# Nanobody variants against dihydrofolate reductase

The nanobody covered a short helix and its adjoining loop on dihydrofolate reductase, along with a neighboring cleft lined by a strand, another helix and further loops. Nothing was tested at the bench: all structures and effects on binding were predicted by a model.

Target sequence: MYHSTQVNLIAAVAKNRAIGYQNQLLFHIEADLKRFKALTLHHPIIMGRHTFLSLPHGPLPQRRNIVLSQTVPAFDGCEVATSLEAALQLCAHAPEVFIIGGASVYQQAMPFADKLYLTEVDVTSKQADAFFPPFTDWVLTNHEHFPKTSTLPTFSFNIYEK

Starting nanobody: QVQLQESGGGLVQPGGSLRLSCAASGFTFGDYMMSWVRQAPGEGREWVSGINAAGNVKDYADSVKGRFTIARDNVKNTLYLLMDSLKSDDTAVYYCAKHNALTITADGRIIGSWGQGTQVTVSS

A model of the two together, with the target as the first chain:
């Protein structure tokens, strides 16, 4: 919670909380993309510069895109904040916000977080360099399992609360 | 199999310019975020610049901002780095890097496929 705003973290993670992979194909999980959109649509999304750079087509439509940067004053179609707390202040009238990455932003947001929306993919990353923060004291309140297919690994949609 | 081949390095005087190229094959180039990373002698790798898949979002390390320009040609599957106002501190091997991402929320971290690098030497 930040003042009266619910703070949600949303991420896709592999085993060991890995969120970055070396030399792996991009997993296109259509169900995850639909879930991400349904959860975030019409809510502010807060992200670091590297996460923004990873968005294939730039800012996500129908959402306030807030990018954390101390050095770039503007990105077309976005709001820019110099810190996470400044970004959260920009969202003071929003009932909830979504932190969409990356690793540093997730870690900074954990003290404020009310819900973790995690897509947990049953894949081991051999050379990950970025990780979602530990969440050992969080309670799993929702779980939806998806078995392995010929094109997709096993994955689950999980919601964690304090 | 991902292949990344850098070229365009060389010896240049301070204040000079170079254009680096990276030819990419073995993957759908236009679907991926790309970066330039450099490694100076005796130092770790330093991220220099990145560009999103469509090429409409670009970012730079503070040490090169205003002097370097990243670009991509998704028809020719080529990544570029235009380097102006070169300084001795820019001396390094420059690598082309392909990023991976798990989903739209994955941050496409630097750990990905690397080229073999091209040497840039700035010497007075």
């Amino acid at each position: 919670m930040y003042h009266s705003t619910q703070v949600n973290l949303i991420a896709a993670v592999a085993k060991n909380r890995a969120i970055g992979y070396q030399n792996q194909l991009l997993f296109h999980i259509e169900a995850d993309l639909k879930r991400f959109k349904a959860l975030t649509l019409h809510h502010p999304i807060i992200m670091g510069r590297h996460t923004f750079l990873s968005l294939p087509h730039g800012p996500l439509p129908q959402r306030r895109n807030i990018v954390l940067s101390q050095t770039v004053p503007a990105f077309d179609g976005c709001e820019v904040a110099t810190s996470l707390e400044a970004a959260l202040q920009l969202c003071a009238h929003a009932p909830e916000v979504f932190i969409i990455g990356g690793a540093s932003v997730y870690q900074q947001a954990m003290p404020f977080a009310d819900k973790l929306y995690l897509t947990e993919v049953d894949v081991t990353s051999k050379q990950a360099d970025a990780f979602f923060p530990p969440f050992t004291d969080w309670v799993l309140t929702n779980h939806e399992h998806f078995p392995k297919t010929s094109t997709l690994p096993t994955f689950s949609f999980n919601i964690y609360e304090k | 199999q991902v292949q990344l081949q850098e070229s365009g390095g060389g010896l240049v005087q301070p204040g000079g310019s170079l254009r680096l190229s990276c030819a990419a094959s073995g993957f759908t180039f236009g679907d991926y975020m790309m970066s330039w990373v450099r490694q100076a002698p005796g130092e770790g790798r330093e991220w220099v610049s990145g560009i999103n898949a469509a090429g409409n979002v670009k970012d730079y390390a503070d040490s090169v901002k205003g002097r370097f320009t990243i670009a991509r040609d998704n028809v020719k599957n080529t990544l570029y780095l235009l380097m102006d106002s070169l300084k001795s501190d820019d001396t390094a091997v420059y690598y082309c890097a392909k990023h991976n991402a798990l989903t739209i929320t994955a941050d496409g971290r630097i750990i990905g496929s690397w080229g073999q690098g091209t040497q840039v030497t700035v010497s007075s």

Residues are numbered sequentially along each chain, not by an antibody scheme. At the start, the binder's CDR2 lay along the target from Arg49 to His57, with binder Asp59 forming a salt bridge to target Arg49. CDR3 reached into the cleft toward target Ala11, Ala12 and Phe36. Each candidate was made from, and compared with, the working design, meaning the best so far.

## CDR2 and the flanks of CDR3

Ile51→Pro + Ser113→Val scored below the starting design. Binder position 51 only grazed target Leu53 with either side chain, and position 113 had no lasting contact. Elsewhere, binder Val57 gained packing on target Phe75, while binder Thr103 lost it on target Ala12. Proline may have distorted the strand leading into CDR2, though neither mutation was tried alone.

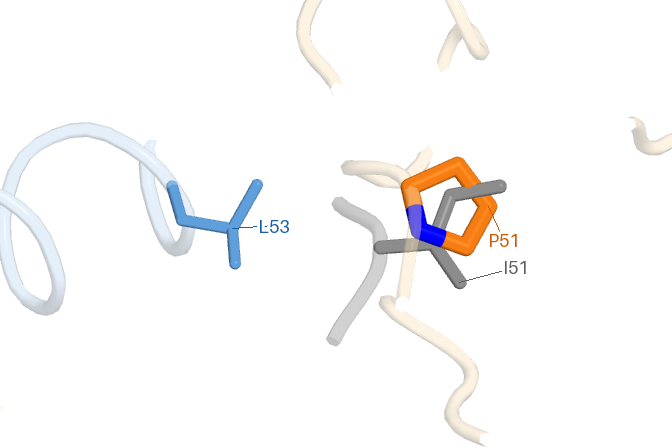
Ile51→Pro beside target Leu53, with the old side chain gray, the new one orange and target residues blue. Each close-up shows one of several predicted models, with close polar atoms joined by dashes; the description keeps to bonds found in a majority of the models.

Val57→Leu + Asp59→Tyr was predicted to diminish binding sharply. Binder Val57 had rested against target Phe52 and Leu53, and binder Asp59 had paired with target Arg49, but the candidate could not be placed reliably on the target. Losing the charge pair and crowding the helix were both plausible causes.

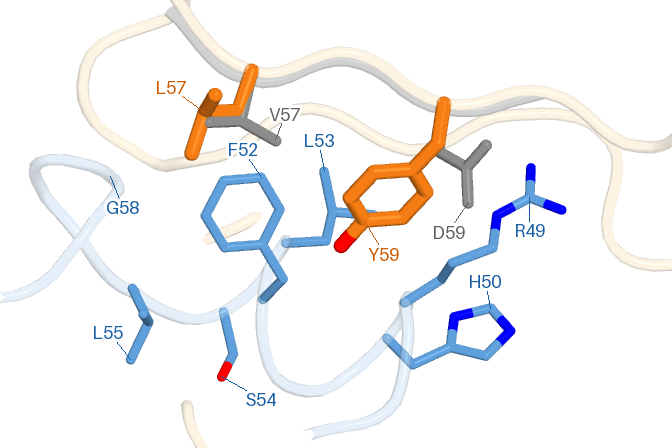
Val57→Leu + Asp59→Tyr laid onto the earlier design's pose, near target Arg49, Phe52 and Leu53.

Gly50→Thr + Asn100→Ser gave a large predicted loss. Binder Gly50 had brushed target Leu53, and binder Asn100 had packed against target Asn23. The new pose was too uncertain to interpret, so a lack of room for branched threonine remained a conjecture.

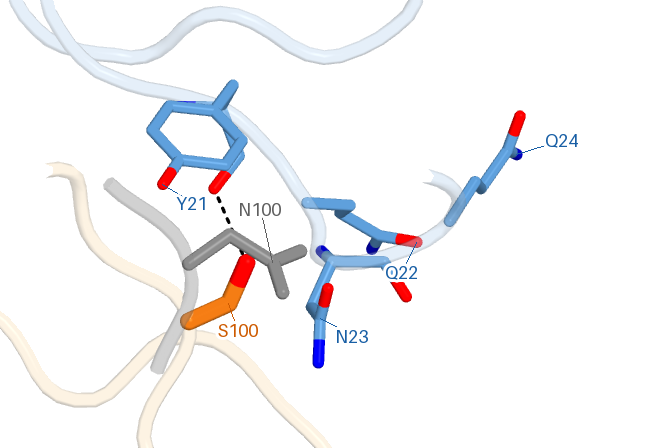
Asn100→Ser near the target stretch from Tyr21 to Gln24.

With Asp107→Asn + Gly108→Thr, predicted binding was essentially unchanged. Both original residues had made only glancing contacts. Binder Asn107 packed against target Ile19 and Gly20 and formed a backbone hydrogen bond with Ile19, while binder Thr108 met target Ser54. The added contacts brought no evident benefit, and the starting sequence remained the working design.

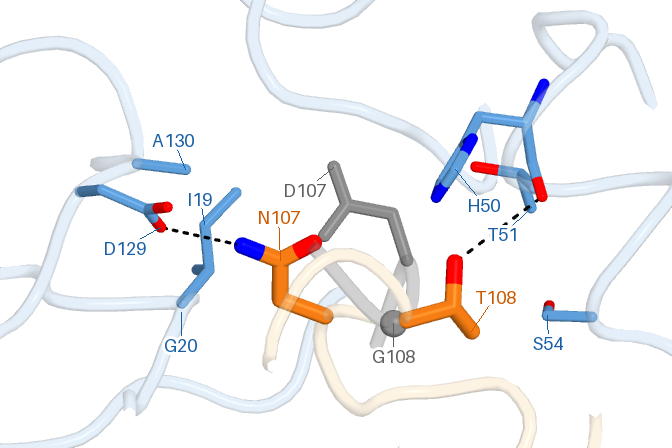
Asp107→Asn + Gly108→Thr with target Ile19, Gly20 and Ser54.

## CDR3 in the cleft and along its rim

Ala101→Arg + Thr105→Gly was predicted to boost binding and became the working design. Binder position 101 stayed peripheral, trading a faint contact with target Leu26 for one with His28. Binder Thr105 had packed against target Ala11 and Phe36 and hydrogen-bonded to the Ala12 backbone. Glycine sat lightly near target Ile100 and Tyr106, and binder Ile104 now bonded to target Ala12, backbone to backbone. Removing the side chain may have let the loop settle against the strand, although the gain belonged to the pair.

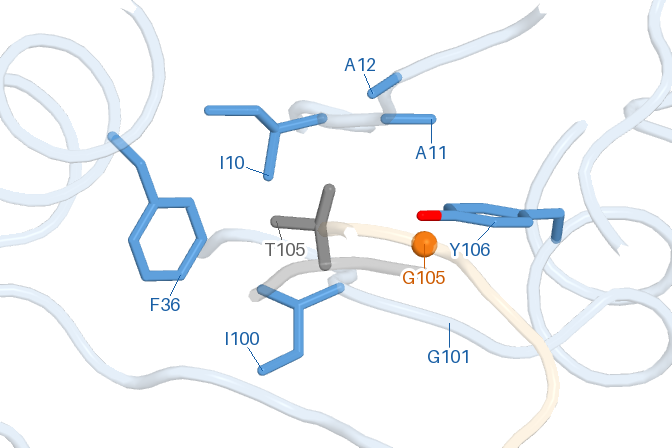
Thr105→Gly among target Ala11, Ala12, Phe36 and Ile100.

Asn100→Pro + Gly112→Asp scored above the working design and was carried forward. Proline gave up binder Asn100's hydrogen bond to the backbone of target Gln24, and binder Ile104 lost its packing on target Leu33. Binder position 112, previously without steady contact, just reached target Asn23. These contacts did not explain the gain; proline might have stiffened CDR3 in a useful shape.

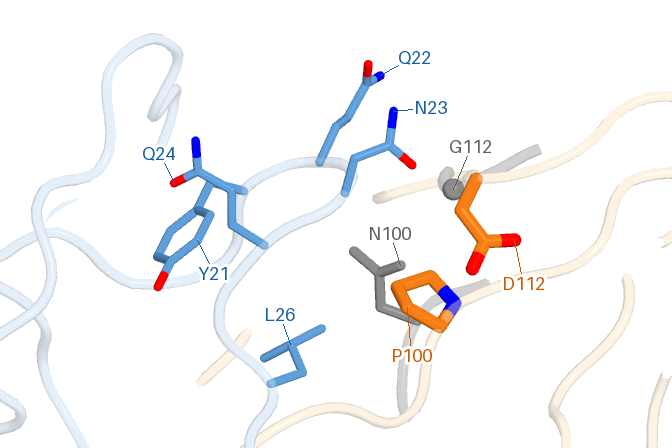
Asn100→Pro + Gly112→Asp near target Asn23, Gln24 and Leu26.

For Arg101→Glu + Gly105→Ser, predicted affinity was far lower. Binder Glu101 hydrogen-bonded to target His28, which arginine had only skimmed. In the working design, binder Gly105 had a backbone hydrogen bond to target Ile100. Serine instead packed against target Ala11 and bonded to the Ala12 backbone, while binder Ile104 lost its own bond there. This resembled the threonine arrangement and suggested that a hydroxyl at 105 competed for the strand, though the charge reversal could also have contributed.

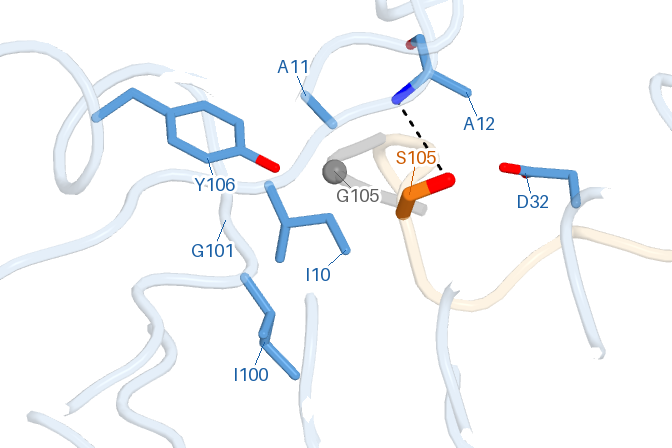
Gly105→Ser with target Ala11, Ala12 and Ile100.

Leu102→Trp improved predicted binding and was kept. Where leucine had scarcely reached target Ser54, tryptophan packed against target Phe36, Ser54 and Leu55 and hydrogen-bonded to Ser54. Binder Ile104 also gained packing on target Asp32 and Leu33, as did binder Asp59 on target Arg49. Here the gain could be assigned to a single mutation. The broad indole ring probably filled a partly hydrophobic space while offering its NH to a polar neighbor.

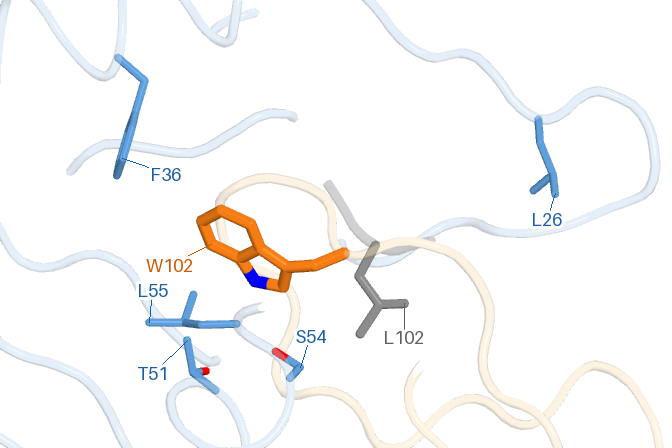
Leu102→Trp among target Phe36, Ser54 and Leu55.

Ile110→Lys scored about level with the working design and was not retained. Isoleucine had lain against target Gly20, whereas lysine lay against target Tyr21 and formed a salt bridge with Asp129. Binder Asp107 also gained a backbone hydrogen bond to target Thr51. The cost of stripping water from the charges may have offset the new pairing.

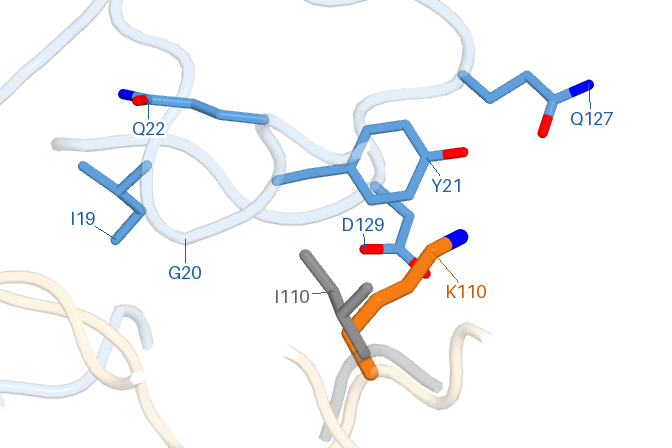
Ile110→Lys near target Gly20, Tyr21 and Asp129.

Predicted binding was reduced by Trp102→Phe + Gly105→Ser. Phenylalanine packed against target Ser54, Leu55 and Pro56, but lacked tryptophan's hydrogen bond and its reach to target Phe36. Binder Ser105 again bonded to target Ala12 instead of Ile100, and binder Ile104 again lost its backbone bond. Either mutation could have been responsible, and neither was kept.

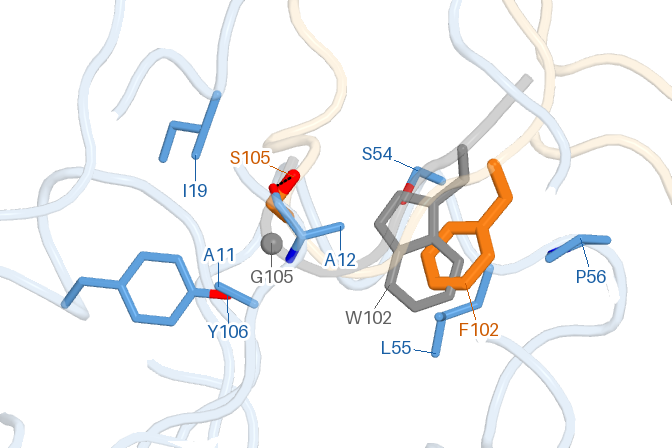
Trp102→Phe + Gly105→Ser with target Ala11, Ala12, Ser54 and Leu55.

## The CDR2 edge and the CDR3 loop

Ala53→Arg brought a predicted loss. Both side chains packed against target Pro56. Further away, binder Val57 gained contact with target Phe75, and binder Asp59 lost its packing on target Arg49. The long, charged side chain may have shifted CDR2, but the local contacts offered no clear cause.

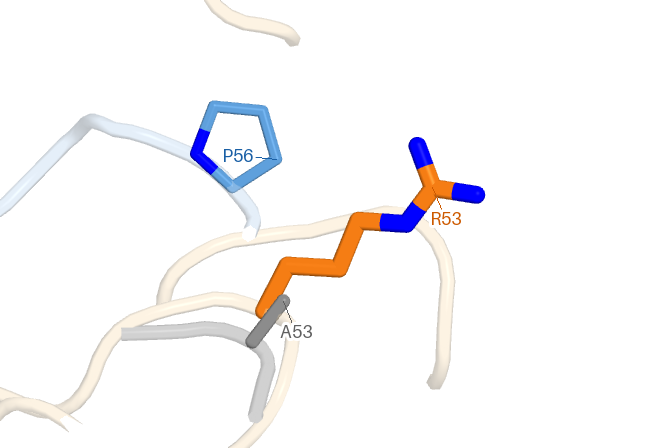
Ala53→Arg beside target Pro56.

Arg101→Leu left predicted affinity about the same, so arginine stayed. It had only grazed target Gln22, and leucine made no persistent contact. A positive charge at binder position 101 thus seemed dispensable, which pointed indirectly to glycine as the useful half of Ala101→Arg + Thr105→Gly.

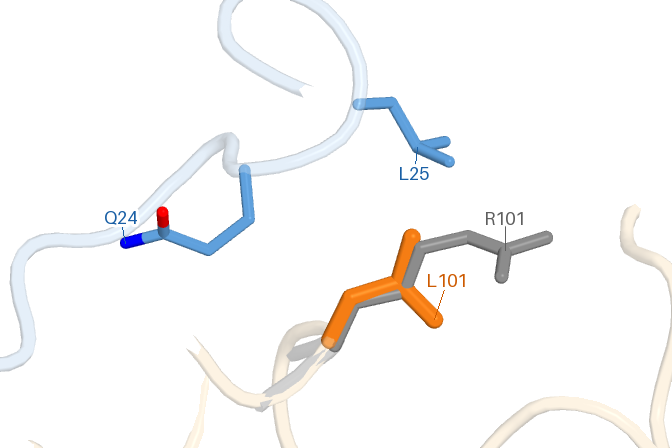
Arg101→Leu near target Gln24 and Leu25.

Gly50→Ala + Ala54→Lys scored below the working design. Binder Ala50 pressed more closely on target Leu53 than glycine had. Binder Lys54 kept the backbone hydrogen bond to target Pro56 and added packing on His57, and binder Ile110 reached target Gln22. These gains did not account for the result. Both candidates with a side chain at position 50 had fared poorly, hinting at limited room, but each carried another mutation.

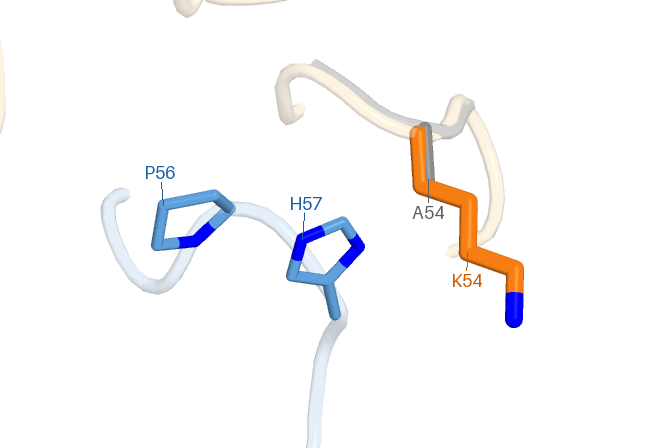
Ala54→Lys beside target Pro56 and His57.

Lys58→Ile + Gly105→His was predicted to diminish binding. Binder position 58 remained marginal, near target Leu53. Histidine only brushed target Ile100, to which glycine had been hydrogen-bonded. Binder Ile104 also lost packing on target Ile10, and binder Ala106 lost its backbone hydrogen bond to target Thr51. The ring was probably too bulky for the loop to sit as before.

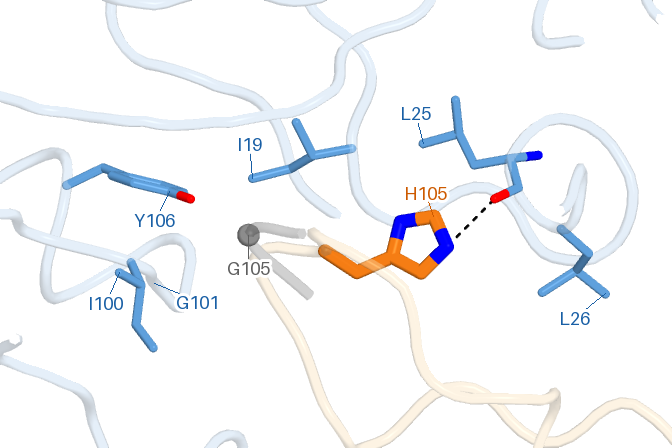
Gly105→His among target Ile19, Ile100 and Tyr106.

Lys58→Arg made no appreciable difference to predicted binding and was not adopted. Either side chain made only slight contact with target Leu53 and Phe75, consistent with a conservative exchange at the margin of the interface.

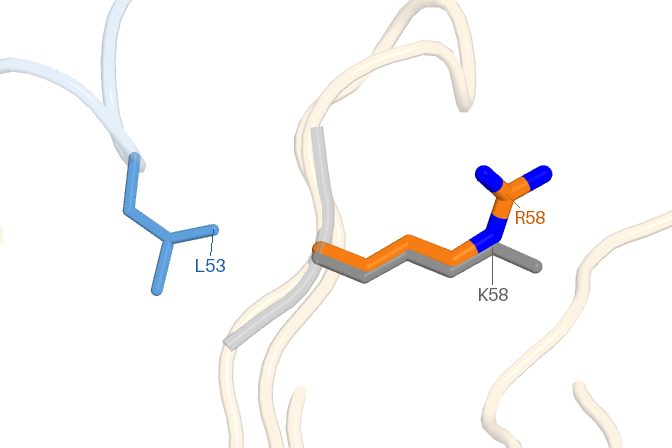
Lys58→Arg near target Leu53.

## The whole interface

The best design was the one produced by Leu102→Trp, carrying Asn100→Pro + Ala101→Arg + Leu102→Trp + Thr105→Gly + Gly112→Asp in all. It scored far above the start, and its interface was modelled with confidence.

Final nanobody: QVQLQESGGGLVQPGGSLRLSCAASGFTFGDYMMSWVRQAPGEGREWVSGINAAGNVKDYADSVKGRFTIARDNVKNTLYLLMDSLKSDDTAVYYCAKHPRWTIGADGRIIDSWGQGTQVTVSS

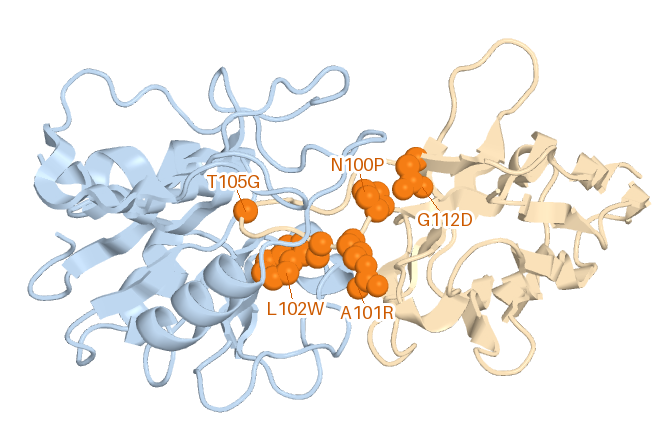
The final complex, with the target pale blue, the binder pale orange and side chains that differ from the start as orange spheres.

In the cleft, the predictions favored a large aromatic hydrogen-bond donor at binder position 102, with tryptophan spanning target Phe36, Ser54 and Leu55. Beside it, the binder's hydrophobic Ile104 packed among target Ile10, Leu33 and Phe36. Glycine was preferred at 105, where it accompanied backbone hydrogen bonds from binder positions 104, 105 and 106 to target Ala12, Ile100 and Thr51, respectively. Binder Pro100 and Asp112 were favored as a pair despite little contact.

Along the short helix, the best design kept the binder's nonpolar Met33, Trp47 and Val57 around target Leu53, and its acidic Asp59 opposite target Arg49. Binder Asn52, Ala54 and Asn56 hydrogen-bonded to the backbone of the target loop from Leu55 to His57.

The predictions disfavored arginine at binder position 53 and, on the evidence of paired mutations only, a side chain at 105, proline at 51 and larger residues at 50, 54, 57 and 59. Extra contacts from binder positions 107, 108 and 110, even a salt bridge, brought no predicted gain.